# Editing an antibody against a halobacterial ferredoxin

Target, ferredoxin from Halobacteria: MYDVTFHLEDATETVEIAPDEYVLEAAERADLDLPHSCRSGMCTSCVGELLEGELDGSEGTALPADRAADGYVLLCCAVPLADCEIRVGERVQNELLGLDAR

Starting antibody Fv: VH: QVQLVESGGNVVQPGRSLRLSCTASGFTFSKHAMHWVRQAPDKGLEWVAIIWFDGGDKFYADSVKGRFTISRDNSKDTLYLQMNSLRAEDTAVYYCAKDKWAVVVSWLPGVWGQGTTVTVSS VL: DIQMTQSPSTLSASVGDRVTITCRASQSIEYRLAWYQQKPGKAPKLLIYKADRLRSGVPSRFSGSGSGTEFTLTISGLQPDDFATYYCQQSLEEATFGQGTKVEIK

Computed backbone of the complex, before any changes:
Amino acid sequence: MYDVTFHLEDATETVEIAPDEYVLEAAERADLDLPHSCRSGMCTSCVGELLEGELDGSEGTALPADRAADGYVLLCCAVPLADCEIRVGERVQNELLGLDAR
Amino acid sequence: QVQLVESGGNVVQPGRSLRLSCTASGFTFSKHAMHWVRQAPDKGLEWVAIIWFDGGDKFYADSVKGRFTISRDNSKDTLYLQMNSLRAEDTAVYYCAKDKWAVVVSWLPGVWGQGTTVTVSS
Amino acid sequence: DIQMTQSPSTLSASVGDRVTITCRASQSIEYRLAWYQQKPGKAPKLLIYKADRLRSGVPSRFSGSGSGTEFTLTISGLQPDDFATYYCQQSLEEATFGQGTKVEIK
């Protein structure tokens, strides 16, 4: 089990997540309402920004390689490899798509 | 906690070879790209080489290309640098470093070892 | 290779000062810039990545800004622990570092 801390705009929440458990599913189990749509890595609605720790997000094929290199991860198909801190919410997707200023 | 420990630095004559090792702990070594970065005495940092997490892709600075070989043994959590045809200008502290993110390559050496010293002199 | 040029090479300052270090890339790197701190005899320490993201545990007196080809590291209210050499590094492709900026006691 890893401690994964979600950074929402005005709050932080920590959830214990198993190494084989998808981050989005674990957040939903803990009653966190995170953005999502396809749940299969075929869209970017579930994107988070990894701030600290390690995620394996390799199943997220909709995410461009250069954005993955910047620490963006599709949470619907990512699993933790360590304790993590992840920025989440609609603004993260907007940044990825260039809709909000950084 | 992430730890990287370099070894194998020595004093050698020009034209000789050395092999550096870096042992890793505190993270999933087989999921991270690894770097070698060097620093000559009283000089700045110079990136030397990177190897992908699975050992597939390797890239080198022009100053060492053809002479140095980066490799890894994921079963031993160990990174290597084989340095052949050493020159005086290869004299430096050599650091290994973990690339910041798992699985992807960010080109960000995030956590560094304390270094091992290579001196090439006649 | 993308070349990184820092200025100044050396900077003298007092505790409490605001200091600014600049870094220029030979081509646009968007926001893919990191700053490192290195003290004598120690390995470099990552302070900032993606131009303005502070690594966890880095004091808030450190800040980064810039995009494209021009970037700055600012230390607001310099502390004794901050006398060190600072390097910028582009993370768009094969890592390249600036020449370094030594921050010294005035």

The site is largely acidic, spanning a strand (E49–E52), a loop (G53–S58), a short helix (D66–D70) and nearby R102. Antibody residues are marked VH or VL and numbered sequentially along each chain; unmarked residues belong to the target. All structures and outcomes here are computed, not measured. Each trial edits the baseline, the best design so far.

## Trial 1: VH H32L, VL E30D

VH H32 hydrogen-bonds to and packs against E54, while VL E30 grazes R67. What do leucine and aspartate change?

Result: The calculation favors the pair, which becomes the baseline. VH L32 keeps only the packing, and VL D30 has no lasting contact. New interactions elsewhere may explain the gain: VH K100 bonds to the L51 backbone, and VL R55 pairs with E52.

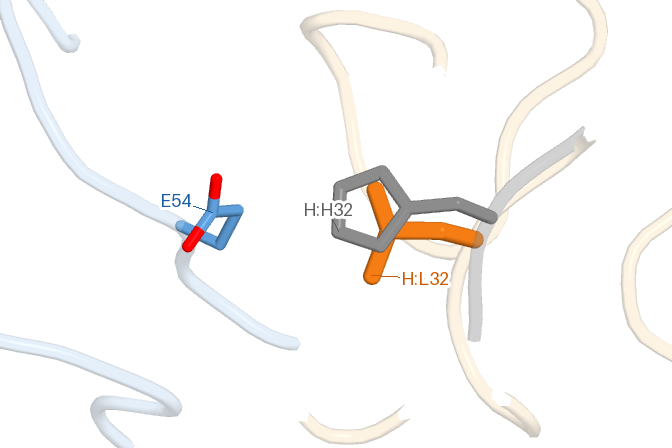
VH H32L beside E54, with the old side chain gray, the new one orange and target residues blue. Only one of the repeated predictions is pictured each time, with dashes for its possible hydrogen bonds; the text counts only contacts that most of the models share.

## Trial 2: VL Y49V, K50S, L54F

Framework residue VL Y49 bonds to the L51 backbone, VL K50 engages E49, D70 and R102, and VL L54 has no steady partner. How do the replacements fare?

Result: They are predicted to be severely damaging, and no reliable complex emerges. Losing the tyrosine's hydrogen bond and the lysine's charge are plausible causes.

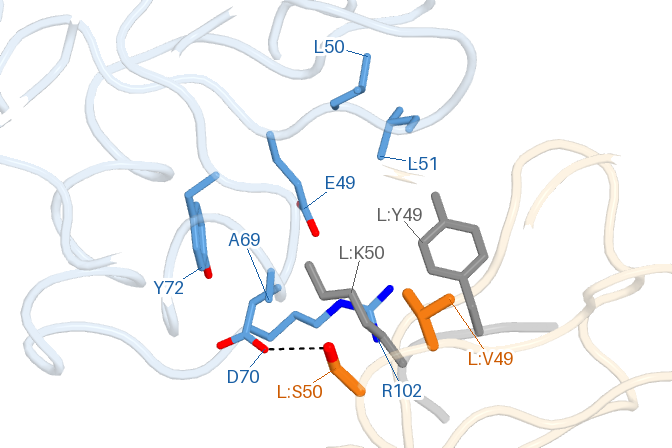
VL K50S and Y49V near E49, L51, D70 and R102.

## Trial 3: VH L32N, VL R32K, VL S56E

VH L32 rests on E54, VL R32 forms a salt bridge with D70, and VL S56 contacts E52. What follows from editing all three?

Result: This is a poorer predicted binder. VL K32 retains the bridge, but VH N32 hardly reaches E54, and VL E56 brings negative charge near E85. Reduced packing and repulsion may both contribute.

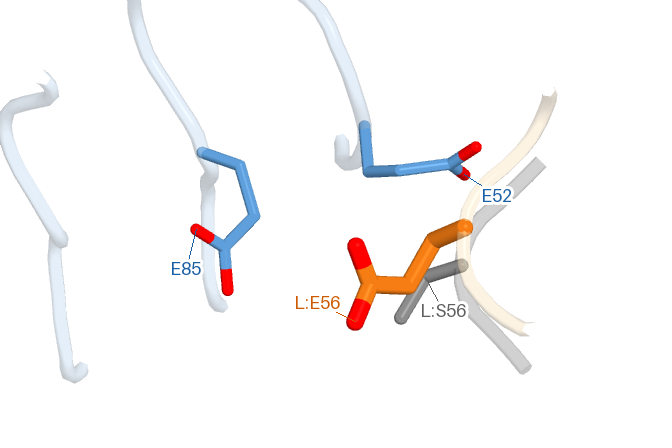
VL S56E with E52 and E85.

## Trial 4: VL R53Y

In CDR-L2, VL R53 forms a salt bridge with E49 and lies near R87 and R102. How does tyrosine compare?

Result: The edit is predicted to strengthen binding and is carried forward. VL Y53 hydrogen-bonds to E49 and packs against E49 and L51. A neutral ring probably suits this mixed-charge patch by adding surface contact while relieving repulsion from the target's arginines.

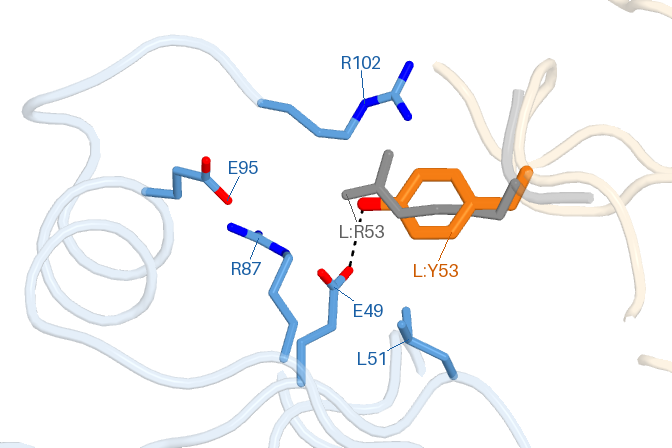
VL R53Y among E49, L51, R87 and R102.

## Trial 5: VH K31L, VH V104W, VL S56Y

VH K31 pairs with D56 and touches L81, VH V104 packs on A68, and VL S56 meets E52. What happens with leucine and two aromatics?

Result: The calculation strongly disfavors them and cannot place the antibody with confidence. The lost charge or added bulk could be responsible.

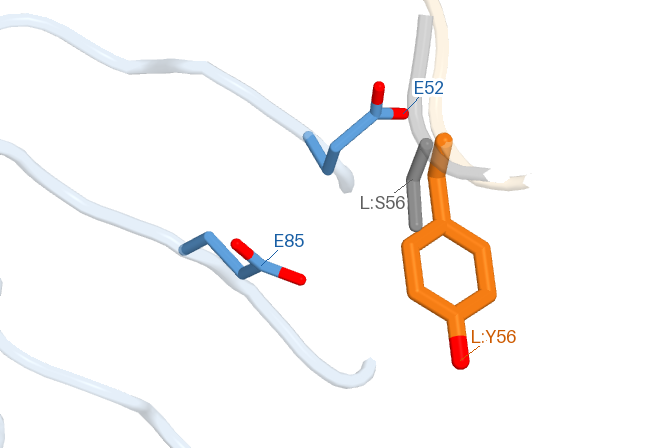
VL S56Y, overlaid on the baseline pose, with E52 and E85.

## Trial 6: VL Y31F, R32L, S56V

VL Y31 hydrogen-bonds to D70 and packs on D70 and R102. VL R32 also engages D70, and VL S56 touches E52. How does a nonpolar set perform?

Result: Predicted binding weakens sharply, leaving the pose uncertain. Removing two polar partners of D70 is one possible reason.

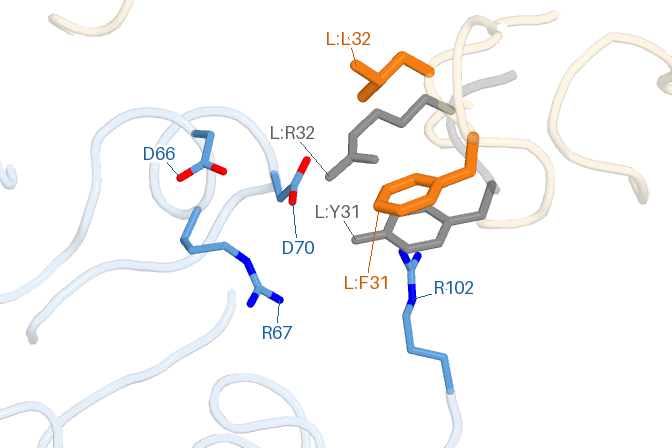
VL Y31F and R32L near D66, R67, D70 and R102.

## Trial 7: VH W101L, VH S106Y, VL Y53S

VH W101, in CDR-H3, lies against L50, A69 and G71 and bonds to the A69 backbone. VH S106 brushes A69, and VL Y53 covers E49 and L51. What does redistributing the aromatics do?

Result: The variant is a much poorer predicted binder, without a dependable pose. Two packing rings disappear, which the new tyrosine apparently cannot offset.

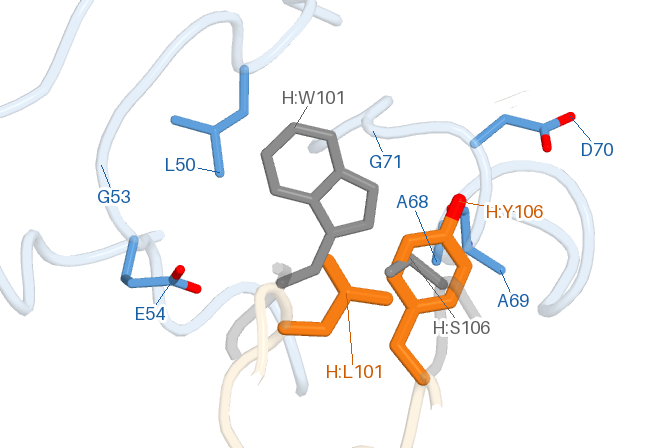
VH W101L and S106Y near L50, A69 and G71.

## Trial 8: VH K31Y, W101R

VH K31 contacts D56 and L81, and VH W101 spans L50, A69 and G71. What if the charged and aromatic positions trade character?

Result: The calculation disfavors the exchange. VH Y31 keeps both neighbors but loses the salt bridge. VH R101 bonds to the backbone of L50, A69 and D70 but no longer packs on L50, and VL D52 loses its bridge to R102. These losses seem to outweigh the added hydrogen bonds.

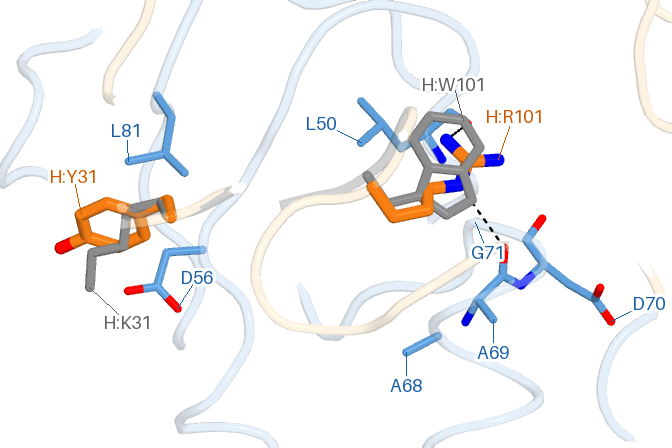
VH W101R and K31Y with L50, D56, A69, D70 and L81.

## Trial 9: VH V103A, VL Y31H, VL Y49G

VH V103 packs on D56, VL Y31 on D70 and R102, and VL Y49 bonds to L51. What is the effect of smaller side chains?

Result: They are predicted to be highly damaging, and the binding mode is unresolved. Contact may be lost at all three positions.

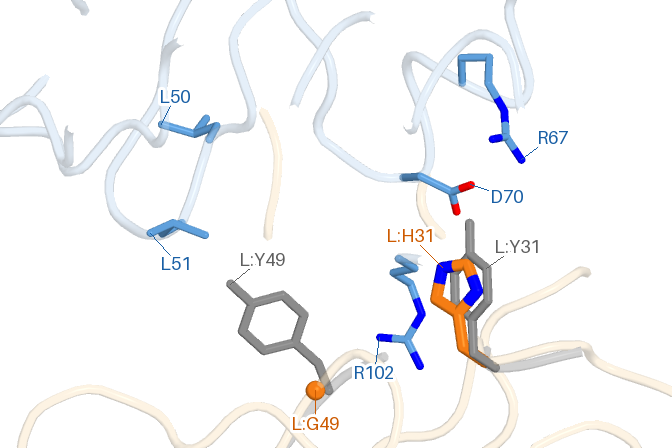
VL Y31H and Y49G, overlaid on the baseline pose, near L51, D70 and R102.

## Trial 10: VH A102M

VH A102 sits against E54. How does methionine fit there?

Result: This single edit is predicted to weaken binding greatly. VH M102 contacts L55 and D56 instead. The contacts alone do not explain the drop, though a long side chain may disturb the close fit against this loop.

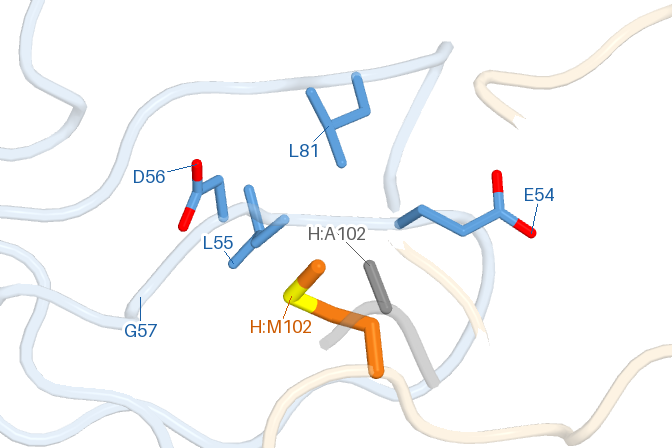
VH A102M beside E54, L55 and D56.

## Trial 11: VH L32F, VL Y31N, VL R32F

VH L32 touches E54, while VL Y31 and VL R32 both hold D70. How does this combination compare?

Result: It is heavily disfavored by the calculation, with no trustworthy complex. Phenylalanine cannot supply the salt bridge to D70, and asparagine offers less packing surface than tyrosine; either could matter.

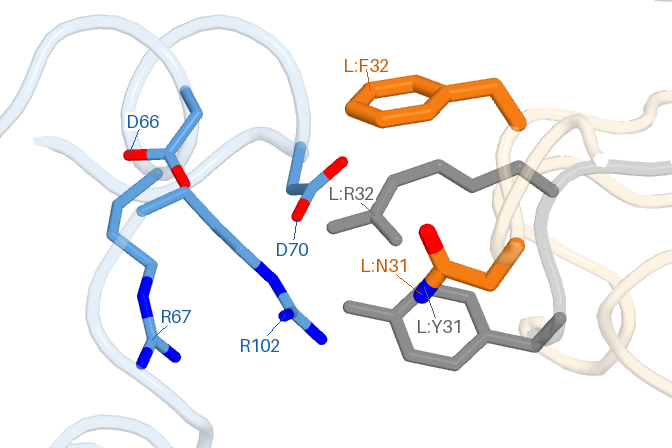
VL Y31N and R32F near R67, D70 and R102.

## Trial 12: VH W101V, VL Y31Q

VH W101 packs on L50, A69 and G71, and VL Y31 on D70 and R102. What do valine and glutamine offer?

Result: Predicted binding is far weaker, and no pose stands out. Removing both rings probably leaves too little contact around the helix.

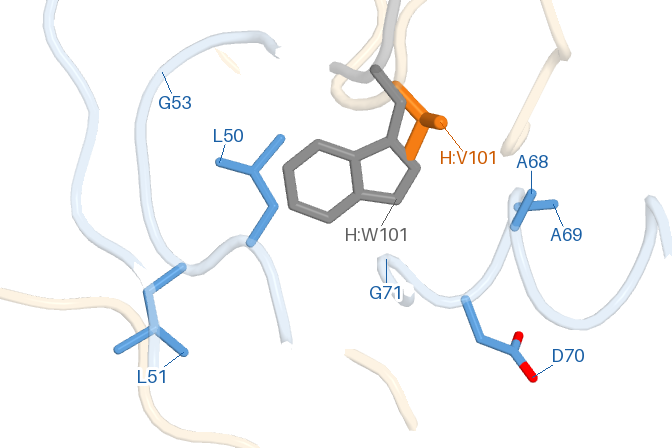
VH W101V near L50, A69, D70 and G71.

## Trial 13: VH W101Y, VH V105I, VL E94Y

VH W101 packs on L50, A69 and G71, VH V105 skims A69, and VL E94 has no steady contact. What do these edits bring?

Result: Together they are predicted to be advantageous and form the new baseline. VH Y101 loses the backbone hydrogen bond but keeps the packing and extends it to D70. VH I105 still only skims A69, and VL Y94 stays clear. Ring fit or reduced negative charge might help, but neither is tested alone.

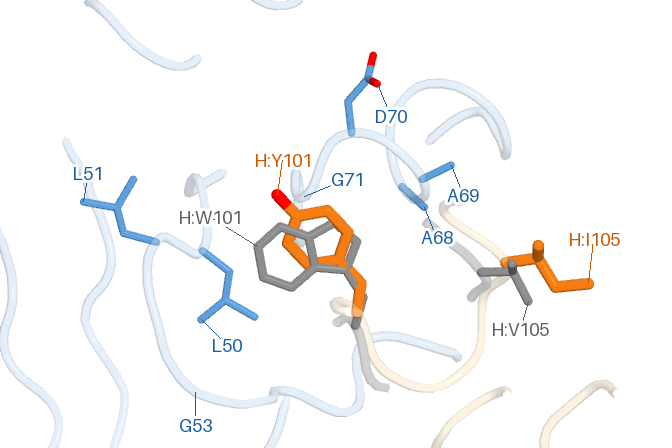
VH W101Y and V105I with L50, A69, D70 and G71.

## Trial 14: VL Y31N, Y53D

VL Y31 contacts D70 and R102, and VL Y53 contacts E49 and L51. How do small polar residues compare?

Result: The calculation strongly disfavors them. VL N31 has no lasting contact, VL D53 puts negative charge beside E49, and VL Y49 loses its bond to L51. Lost packing and repulsion are likely causes.

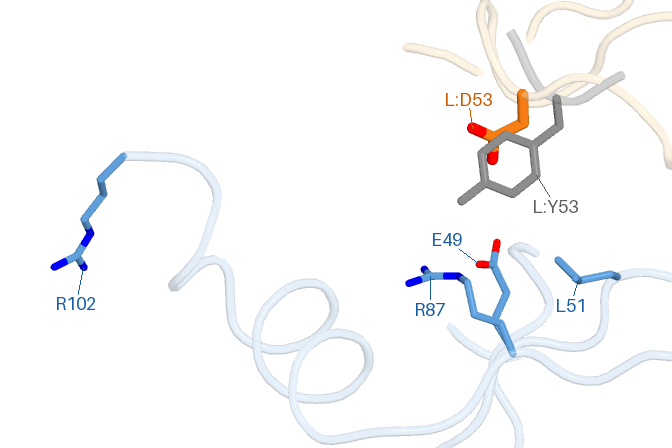
VL Y53D with E49, L51, R87 and R102.

## Trial 15: VH V104L, VL Y53H

VH V104 packs on A68 and A69, while VL Y53 bonds to E49 and covers E49 and L51. What do these modest changes do?

Result: They yield a far poorer predicted binder. VH L104 keeps its contacts, and VL H53 keeps the hydrogen bond but loses its packing. That points toward the smaller ring, although leucine is not ruled out.

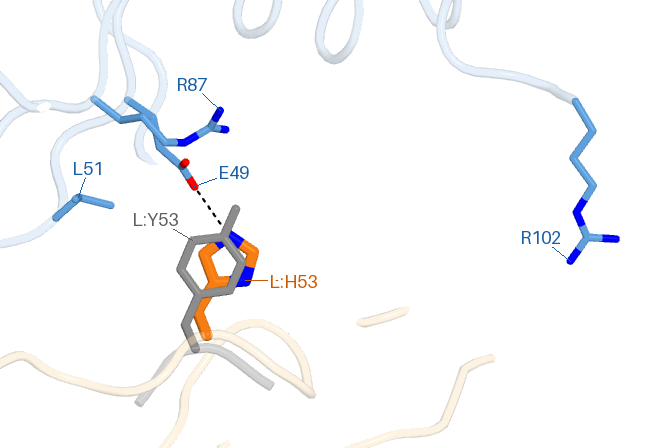
VL Y53H with E49, L51, R87 and R102.

## Trial 16: VL Y31F

VL Y31 hydrogen-bonds to D70 and packs on D70 and R102. What happens without its hydroxyl?

Result: The edit is predicted to be tolerated, with little change, and the baseline stays. VL F31 preserves the packing, so the hydrogen bond appears dispensable. This shifts suspicion in trial 6 toward VL R32L or VL S56V.

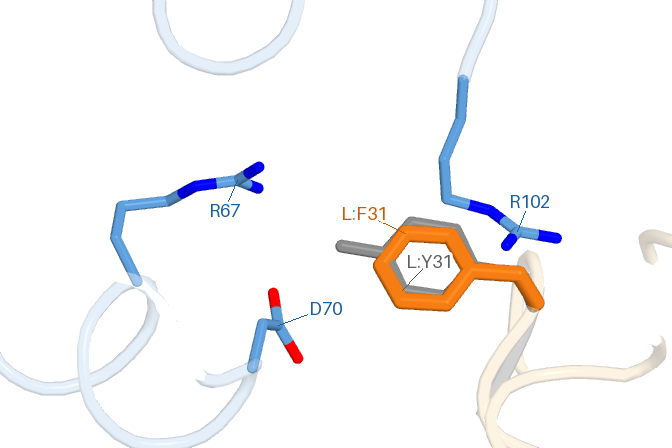
VL Y31F with R67, D70 and R102.

## What this target wants

The best design comes from trial 13 and carries VH H32L, W101Y and V105I with VL E30D, R53Y and E94Y. It is a far better predicted binder than the start, with a confidently modelled interface.

Final design: VH: QVQLVESGGNVVQPGRSLRLSCTASGFTFSKLAMHWVRQAPDKGLEWVAIIWFDGGDKFYADSVKGRFTISRDNSKDTLYLQMNSLRAEDTAVYYCAKDKYAVVISWLPGVWGQGTTVTVSS VL: DIQMTQSPSTLSASVGDRVTITCRASQSIDYRLAWYQQKPGKAPKLLIYKADYLRSGVPSRFSGSGSGTEFTLTISGLQPDDFATYYCQQSLEYATFGQGTKVEIK

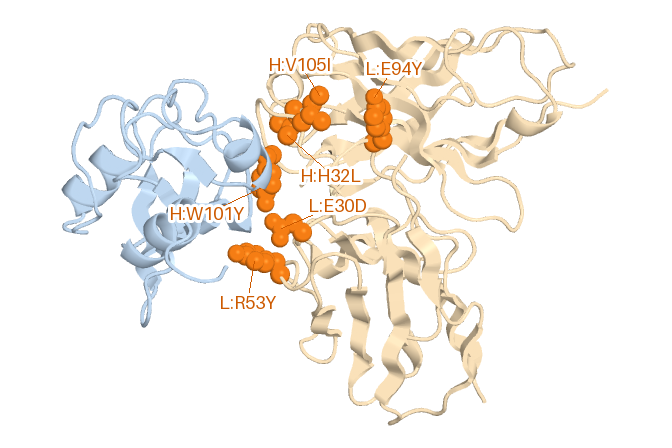
The final complex, with the target pale blue, the antibody pale orange and changed side chains as orange spheres.

The predictions favor aromatic rings at three positions: tyrosine at VL 53 against E49 and L51, tyrosine or phenylalanine at VL 31 against D70 and R102, and tyrosine or tryptophan at VH 101 against L50, A69 and G71. Beside E54, they favor small alanine over methionine at VH 102 and accommodate leucine at VH 32.

Around these, the favored design matches the target's charges: VH K31 with D56, VH K98 with E54, VL R32 with D70, VL K50 with E49, VL R55 with E52 and VL D52 with R102. VL Y49 and VH K100 hold the L51 backbone.

The predictions argue against replacing the rings with small or nonaromatic residues, removing salt bridges to D56 or D70, and placing acids at VL 53 or VL 56. These warnings rest on combined edits, so they are less certain than the single-edit findings at VL 53, VL 31 and VH 102.